Q: The target is bifunctional adenosylcobinamide kinase/adenosylcobinamide-phosphate guanylyltransferase from the Terrabacteria group, possibly just one domain of it.

Target sequence: MVLVTGGCASGKRTFARGLGYEDADVADAVLDECRAICHVEKLVACFEGSMEELAGKLADKELVICREMGCGPVPARADDRELREKVGRLNAALAARATCVVRMVCGIPCVIKGQL

Starting nanobody, numbered sequentially along the chain: EVQLLESGGGLVQAGDSLRLSCAASGRTSSIYGTGWFRQAPGKEREFVAAIYRSSGRTYYADSVKGRFTISRDNAKNTVYLQMNSLKPEDTAIYYCAANTRITEEGPEDEEFYNYWGQGTQVTVSS

Predicted complex (target, then binder):
């Protein structure tokens, strides 16, 4: 499993296309039969288990795209702070399972674990 | 840097098969996609087939669909072009090409590729 992380508009979807995953290959926040999944941070709000359990359900995907939420202002609402913390835990759990982790910064892919 | 070495070209009769190989060396983990192009004498170089390293997604020119199959062996850093039911029109120099950059170009465009092999001759006699 390859994990692609980064902030909003960091080029994650463009990078996935560069690996040969067309839009039809990528499920949008839905656990289905697609080879790849994006916006997995949106699953966090509805998922009733731990972030380790959610990462386990995503481990069989070829490509997982997850937003980084730790780079903005601290949210005023407790629910939004909890979501930010859970997404951070999800990213850490995904990264631990991934054979390769790519962090997108300004459209530039930075390999921070493994090799593509 | 990436280096590409084609092999498997030769002289065959119409209806025969050939298998081309493209062996990559150097920074092969940087390769996103590999393609085959061909150039007949007096003609422009044209797209034949491509495969993405990670997804394995394939693309074919209409003129070769159903006859040619591109495949990859990532452990050997090698891409293969199986050419079946060869025709005299398939006579050309076949070039392997690789892409190591994120681009908006598609794998059917020459501008997608930034490394090129020297080519291998395929000749199909009638």

A: All structures and outcomes here are computed predictions, unchecked by experiment.

Q: Is the binder change I102L predicted to be beneficial, detrimental or neutral?

A: Beneficial. In the binder's CDR3, I102 lies against F15 and G18 of a target helix. Leucine keeps only the F15 contact, while the binder's Y32 picks up G18. Moving the side chain's branch away from the backbone may let the two binder residues share this nonpolar surface more comfortably. The variant becomes the incumbent, the best design so far and the base for further changes.

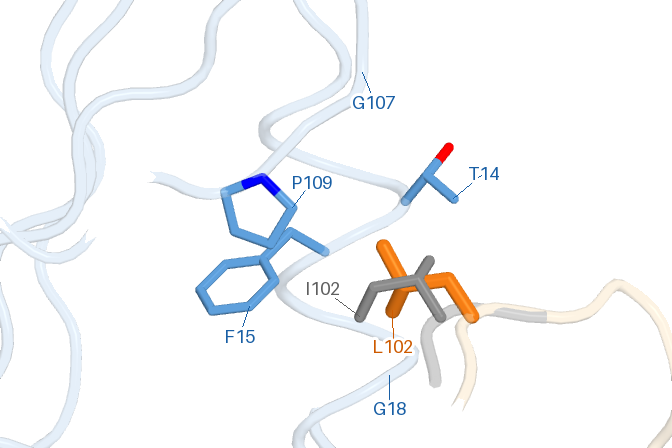
I102L near target T14, F15, G18, G107 and P109, with the old side chain gray, the new one orange and target residues blue. Throughout, dashed lines are the polar contacts of just the one model drawn; the text counts only contacts that most of the models share.

Q: Is the S55R variant expected to bind less or more avidly than the incumbent?

A: Much less avidly, by prediction. S55 in CDR2 nestles against target G20 and Y21, hydrogen bonding to the backbone of L19 and G20, while its own backbone bonds to L19 and R35. With arginine, no reliable binding arrangement emerges. A long, positive side chain probably fits poorly in this tight spot beside the target's positive R35. Serine stays.

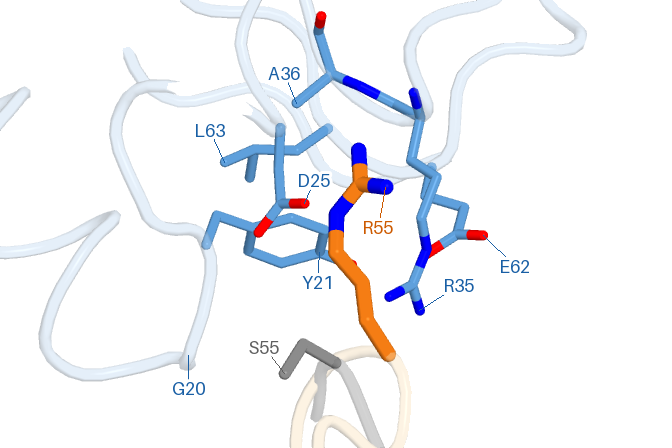
S55R laid onto the earlier design's pose, with target G20, Y21, D25, R35 and E62.

Q: What does Y52R do to predicted affinity?

A: It reduces it sharply. The ring of Y52, in CDR2, covers target G18, L19 and G20, where the helix gives way to a loop. The arginine variant cannot be placed on the target with confidence. Glycines leave the backbone exposed, and a flat ring probably covers it better than a flexible, charged chain can.

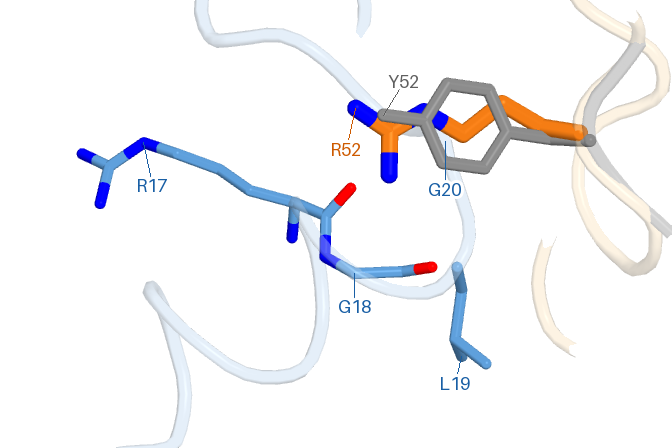
Y52R laid onto the earlier design's pose, with target R17, G18, L19 and G20.

Q: Should I expect G56S to leave binding intact, or change it?

A: Expect a large change for the worse. G56 in CDR2 makes no consistent contact with the target, yet the serine variant has no dependable docked position. Lost contacts cannot explain this. Glycine permits backbone angles that other residues resist, so it may let the loop turn and present its neighbors, S55 and R57.

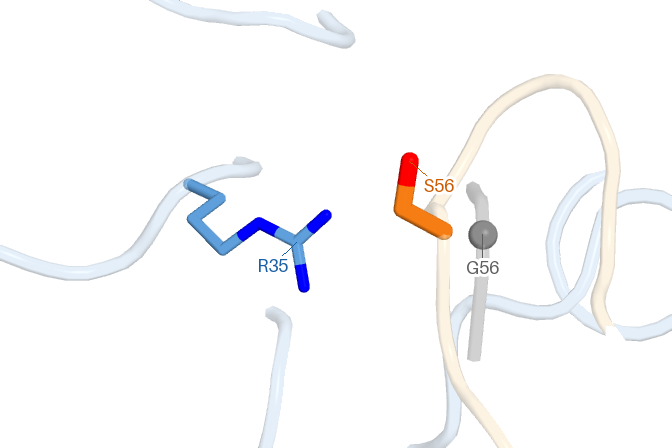
G56S with target R35.

Q: Which label does the prediction give S54T: beneficial, detrimental or neutral?

A: Beneficial. Serine and threonine at this CDR2 position both touch target L19, but with threonine the binder's R57 gains a hydrogen bond to the backbone of target G20. The added methyl group may fit snugly against the leucine and steady the loop. S54T joins I102L in the incumbent.

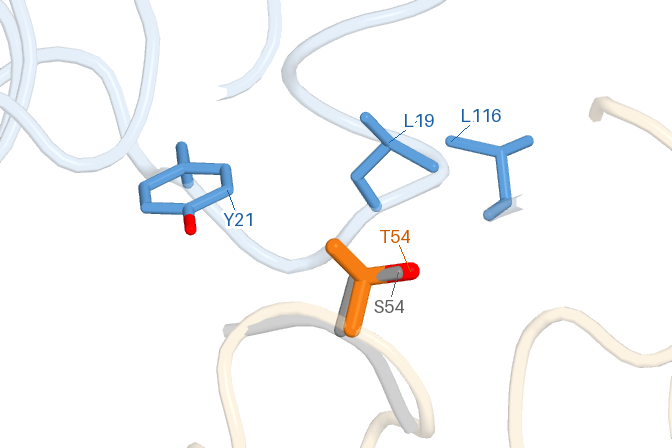
S54T with target L19, Y21 and L116.

Q: Does T54F bind less or more avidly than the incumbent in the model?

A: Its modelled binding is far weaker. Phenylalanine keeps the contact with target L19 and also reaches L116, but the bond from binder R57 to target G20 disappears. The bulky ring may nudge CDR2 out of position, so touching more of the target brings no net gain.

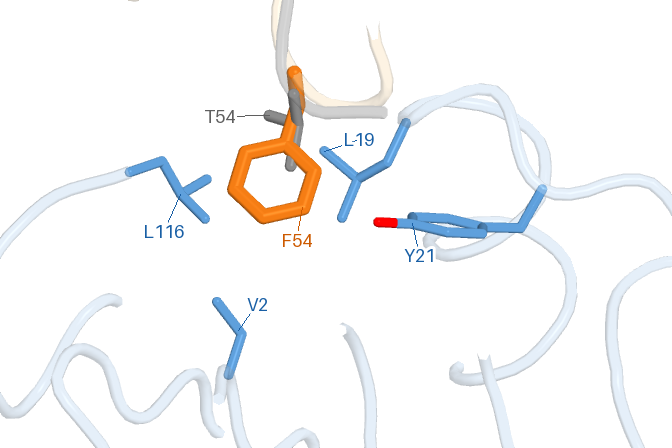
T54F with target V2, L19, Y21 and L116.

Q: What is T54N predicted to do to affinity?

A: Reduce it, though less severely than phenylalanine. Asparagine still touches target L19, but binder R57 again loses its bond to G20. Of the residues tried at 54, only threonine comes with that bond, which suggests that its compact, branched shape helps set the loop. T54 remains.

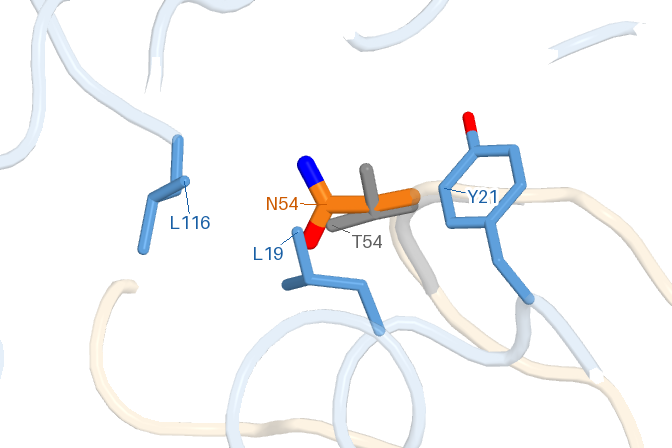
T54N with target L19, Y21 and L116.

Q: Is R57N expected to leave binding intact, or change it?

A: Change it for the better, the prediction says. R57 in CDR2 bonds to the target's G20 backbone, rests against E22 and forms a salt bridge with D25, but it also sits near the like charge of R35. Asparagine gives up the salt bridge and the E22 contact, keeps the G20 bond, and hydrogen bonds to both D25 and R35. A neutral amide both donates and accepts hydrogen bonds, which likely suits this patch of mixed charge. R57N is carried forward with I102L and S54T.

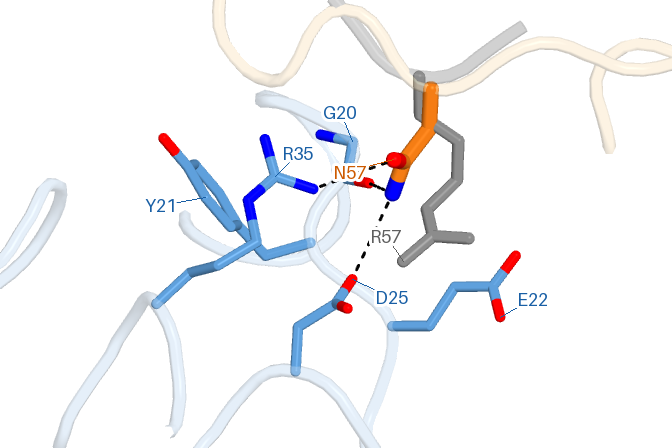
R57N with target G20, Y21, E22, D25 and R35.

Q: Is R53Y computed to be beneficial, detrimental or neutral?

A: Strongly detrimental. R53 in CDR2 hydrogen bonds to the backbone of L116, the last residue of the target sequence. With tyrosine, the model finds no convincing complex. Arginine's reach and flexible approach to a backbone oxygen are probably hard for a rigid ring to reproduce.

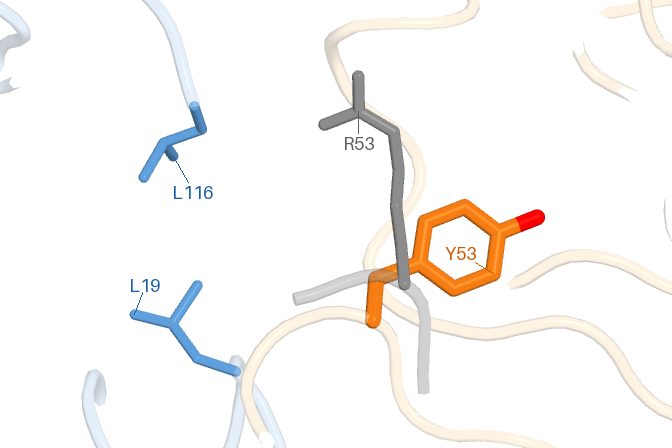
R53Y laid onto the earlier design's pose, with target L19 and L116.

Q: Should the Y32N variant bind less or more avidly than the incumbent?

A: It is predicted to bind far less avidly. Y32 in CDR1 spans F15, G18 and L19 on the target helix, whereas asparagine only grazes G18. It seems too short and polar to cover that hydrophobic face.

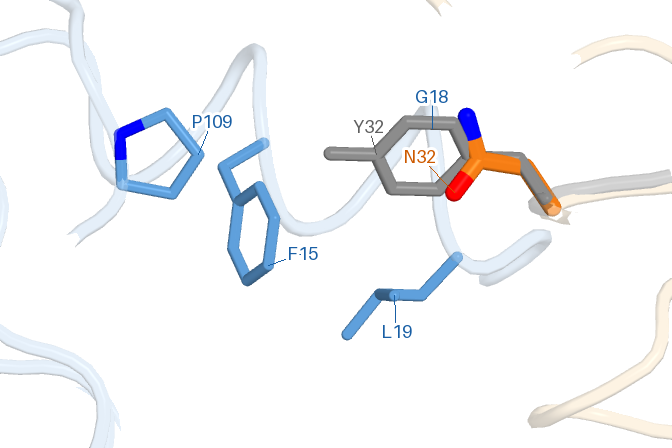
Y32N with target F15, G18, L19 and P109.

Q: How does Y59W affect computed affinity?

A: It lowers it greatly. Y59 in CDR2 hydrogen bonds to target E22. Tryptophan merely brushes that glutamate, and the binder shifts on the target. Its larger ring lacks tyrosine's hydroxyl and apparently cannot offer its own donor from the same place.

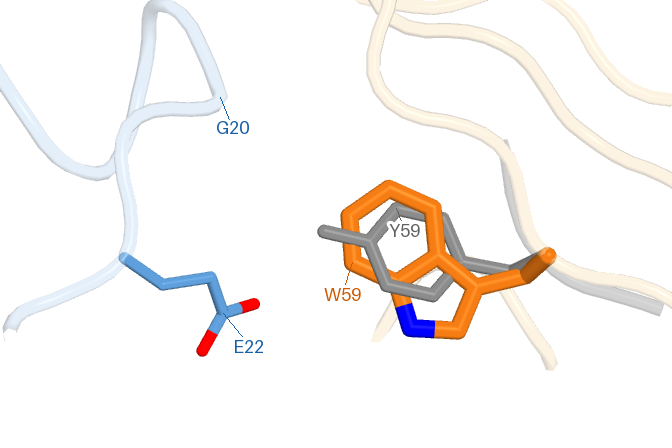
Y59W with target G20 and E22.

Q: Should I expect binding to stay intact with Y32H, or change?

A: Expect it to worsen, though less than with asparagine. Histidine loses tyrosine's contact with target F15 and only skims G18 and L19. The binder's Y52 also loses touch with G18. A smaller, more polar ring seems to be only a partial substitute on this helix.

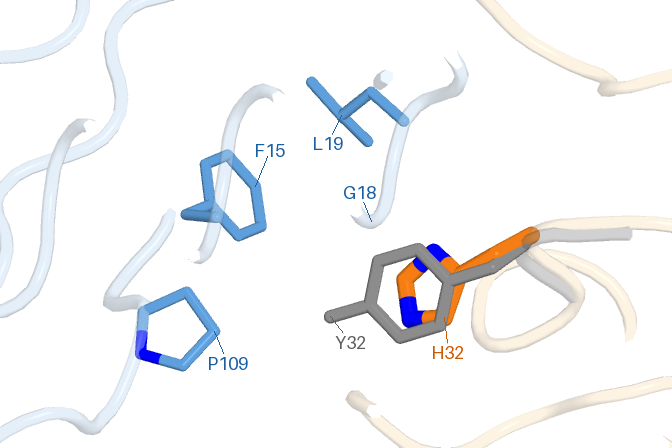
Y32H with target F15, G18, L19 and P109.

Q: Beneficial, detrimental or neutral: what is the prediction for N57Y?

A: Detrimental, by a wide margin. N57 links the target's G20 backbone, D25 and R35, while the tyrosine variant settles into no trustworthy position. The stiff ring probably cannot place its hydroxyl where the short amide meets those partners. N57 stays.

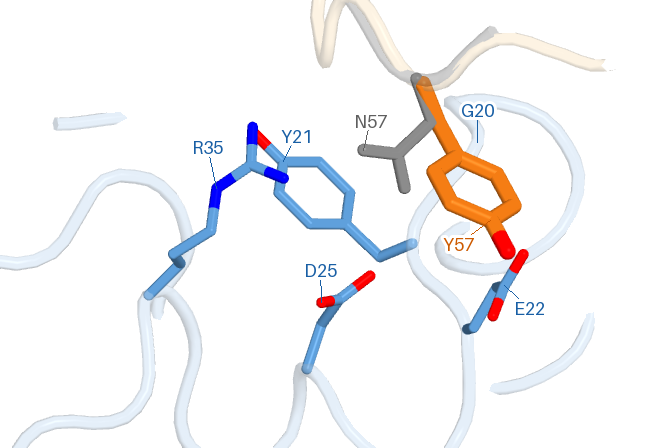
N57Y laid onto the earlier design's pose, with target G20, Y21, E22, D25 and R35.

Q: Is Y32W modelled to bind less or more avidly than the incumbent?

A: Much less avidly in the model. Tryptophan meets target F15, G18 and L19 just as tyrosine does, so its own contacts do not explain the drop. However, the binder's L102 loses its hold on F15, suggesting that the wider ring crowds a neighbor off their shared surface.

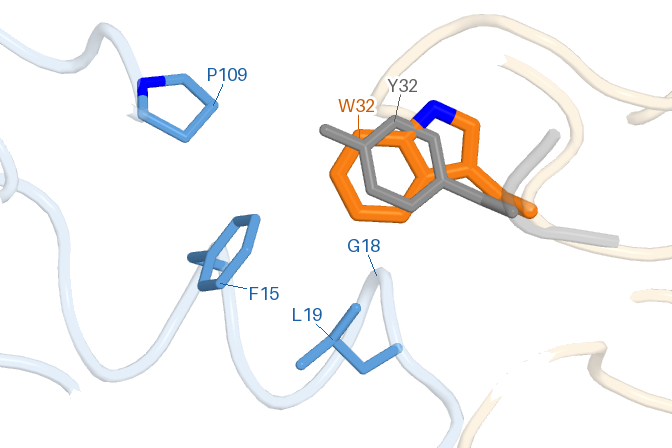
Y32W with target F15, G18, L19 and P109.

Q: What does Y32R do to expected affinity?

A: It cuts the predicted affinity steeply. Arginine reaches target F15 but gives up tyrosine's contacts with G18 and L19. Its slender chain and charged tip seem poorly matched to a broad nonpolar patch. Y32 is kept.

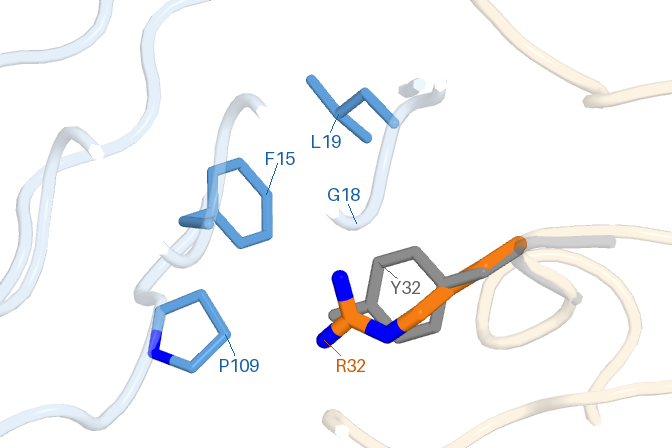
Y32R with target F15, G18, L19 and P109.

Q: Which design comes out best overall?

A: The one carrying I102L+S54T+R57N. It is predicted to be far better than the starting nanobody, and its interface is modelled with confidence.

Final sequence: EVQLLESGGGLVQAGDSLRLSCAASGRTSSIYGTGWFRQAPGKEREFVAAIYRTSGNTYYADSVKGRFTISRDNAKNTVYLQMNSLKPEDTAIYYCAANTRLTEEGPEDEEFYNYWGQGTQVTVSS

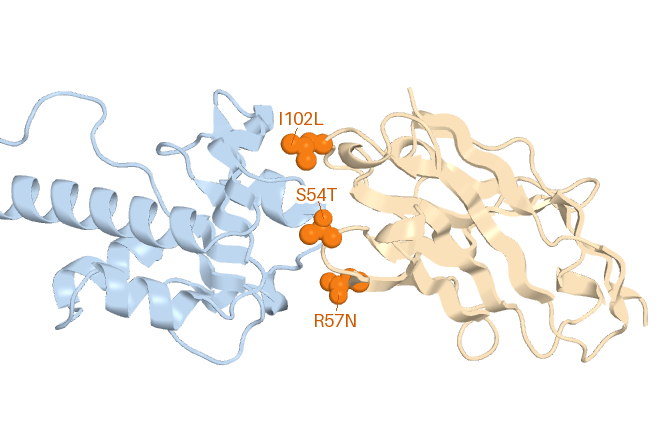
The whole final complex, with the target pale blue, the binder pale orange and side chains that differ from the start as orange spheres.

Q: What does this target want from a binder?

A: The predictions favor closely fitted cover for the target's F15, G18, L19 and G20. That comes from tyrosines at binder positions 32 and 52, with leucine at 102 against F15. At 32, the smaller, larger and charged replacements tried all fare worse.

Along the target's following loop and at R35, they favor compact residues in CDR2: threonine at 54 beside L19, serine at 55 for backbone hydrogen bonds, glycine at 56, probably for the turn, and neutral asparagine at 57 to bridge G20, D25 and R35. Longer hydrogen bond donors serve on either side, with binder R53 reaching target L116 and binder Y59 reaching E22.

They argue against bulky rings at 54 and 57, positive charge near target R35, arginine in place of the covering tyrosines, and swapping R53 or Y59 for a different ring. The predicted gains come from modest changes that suit both the target and the binder's neighboring residues.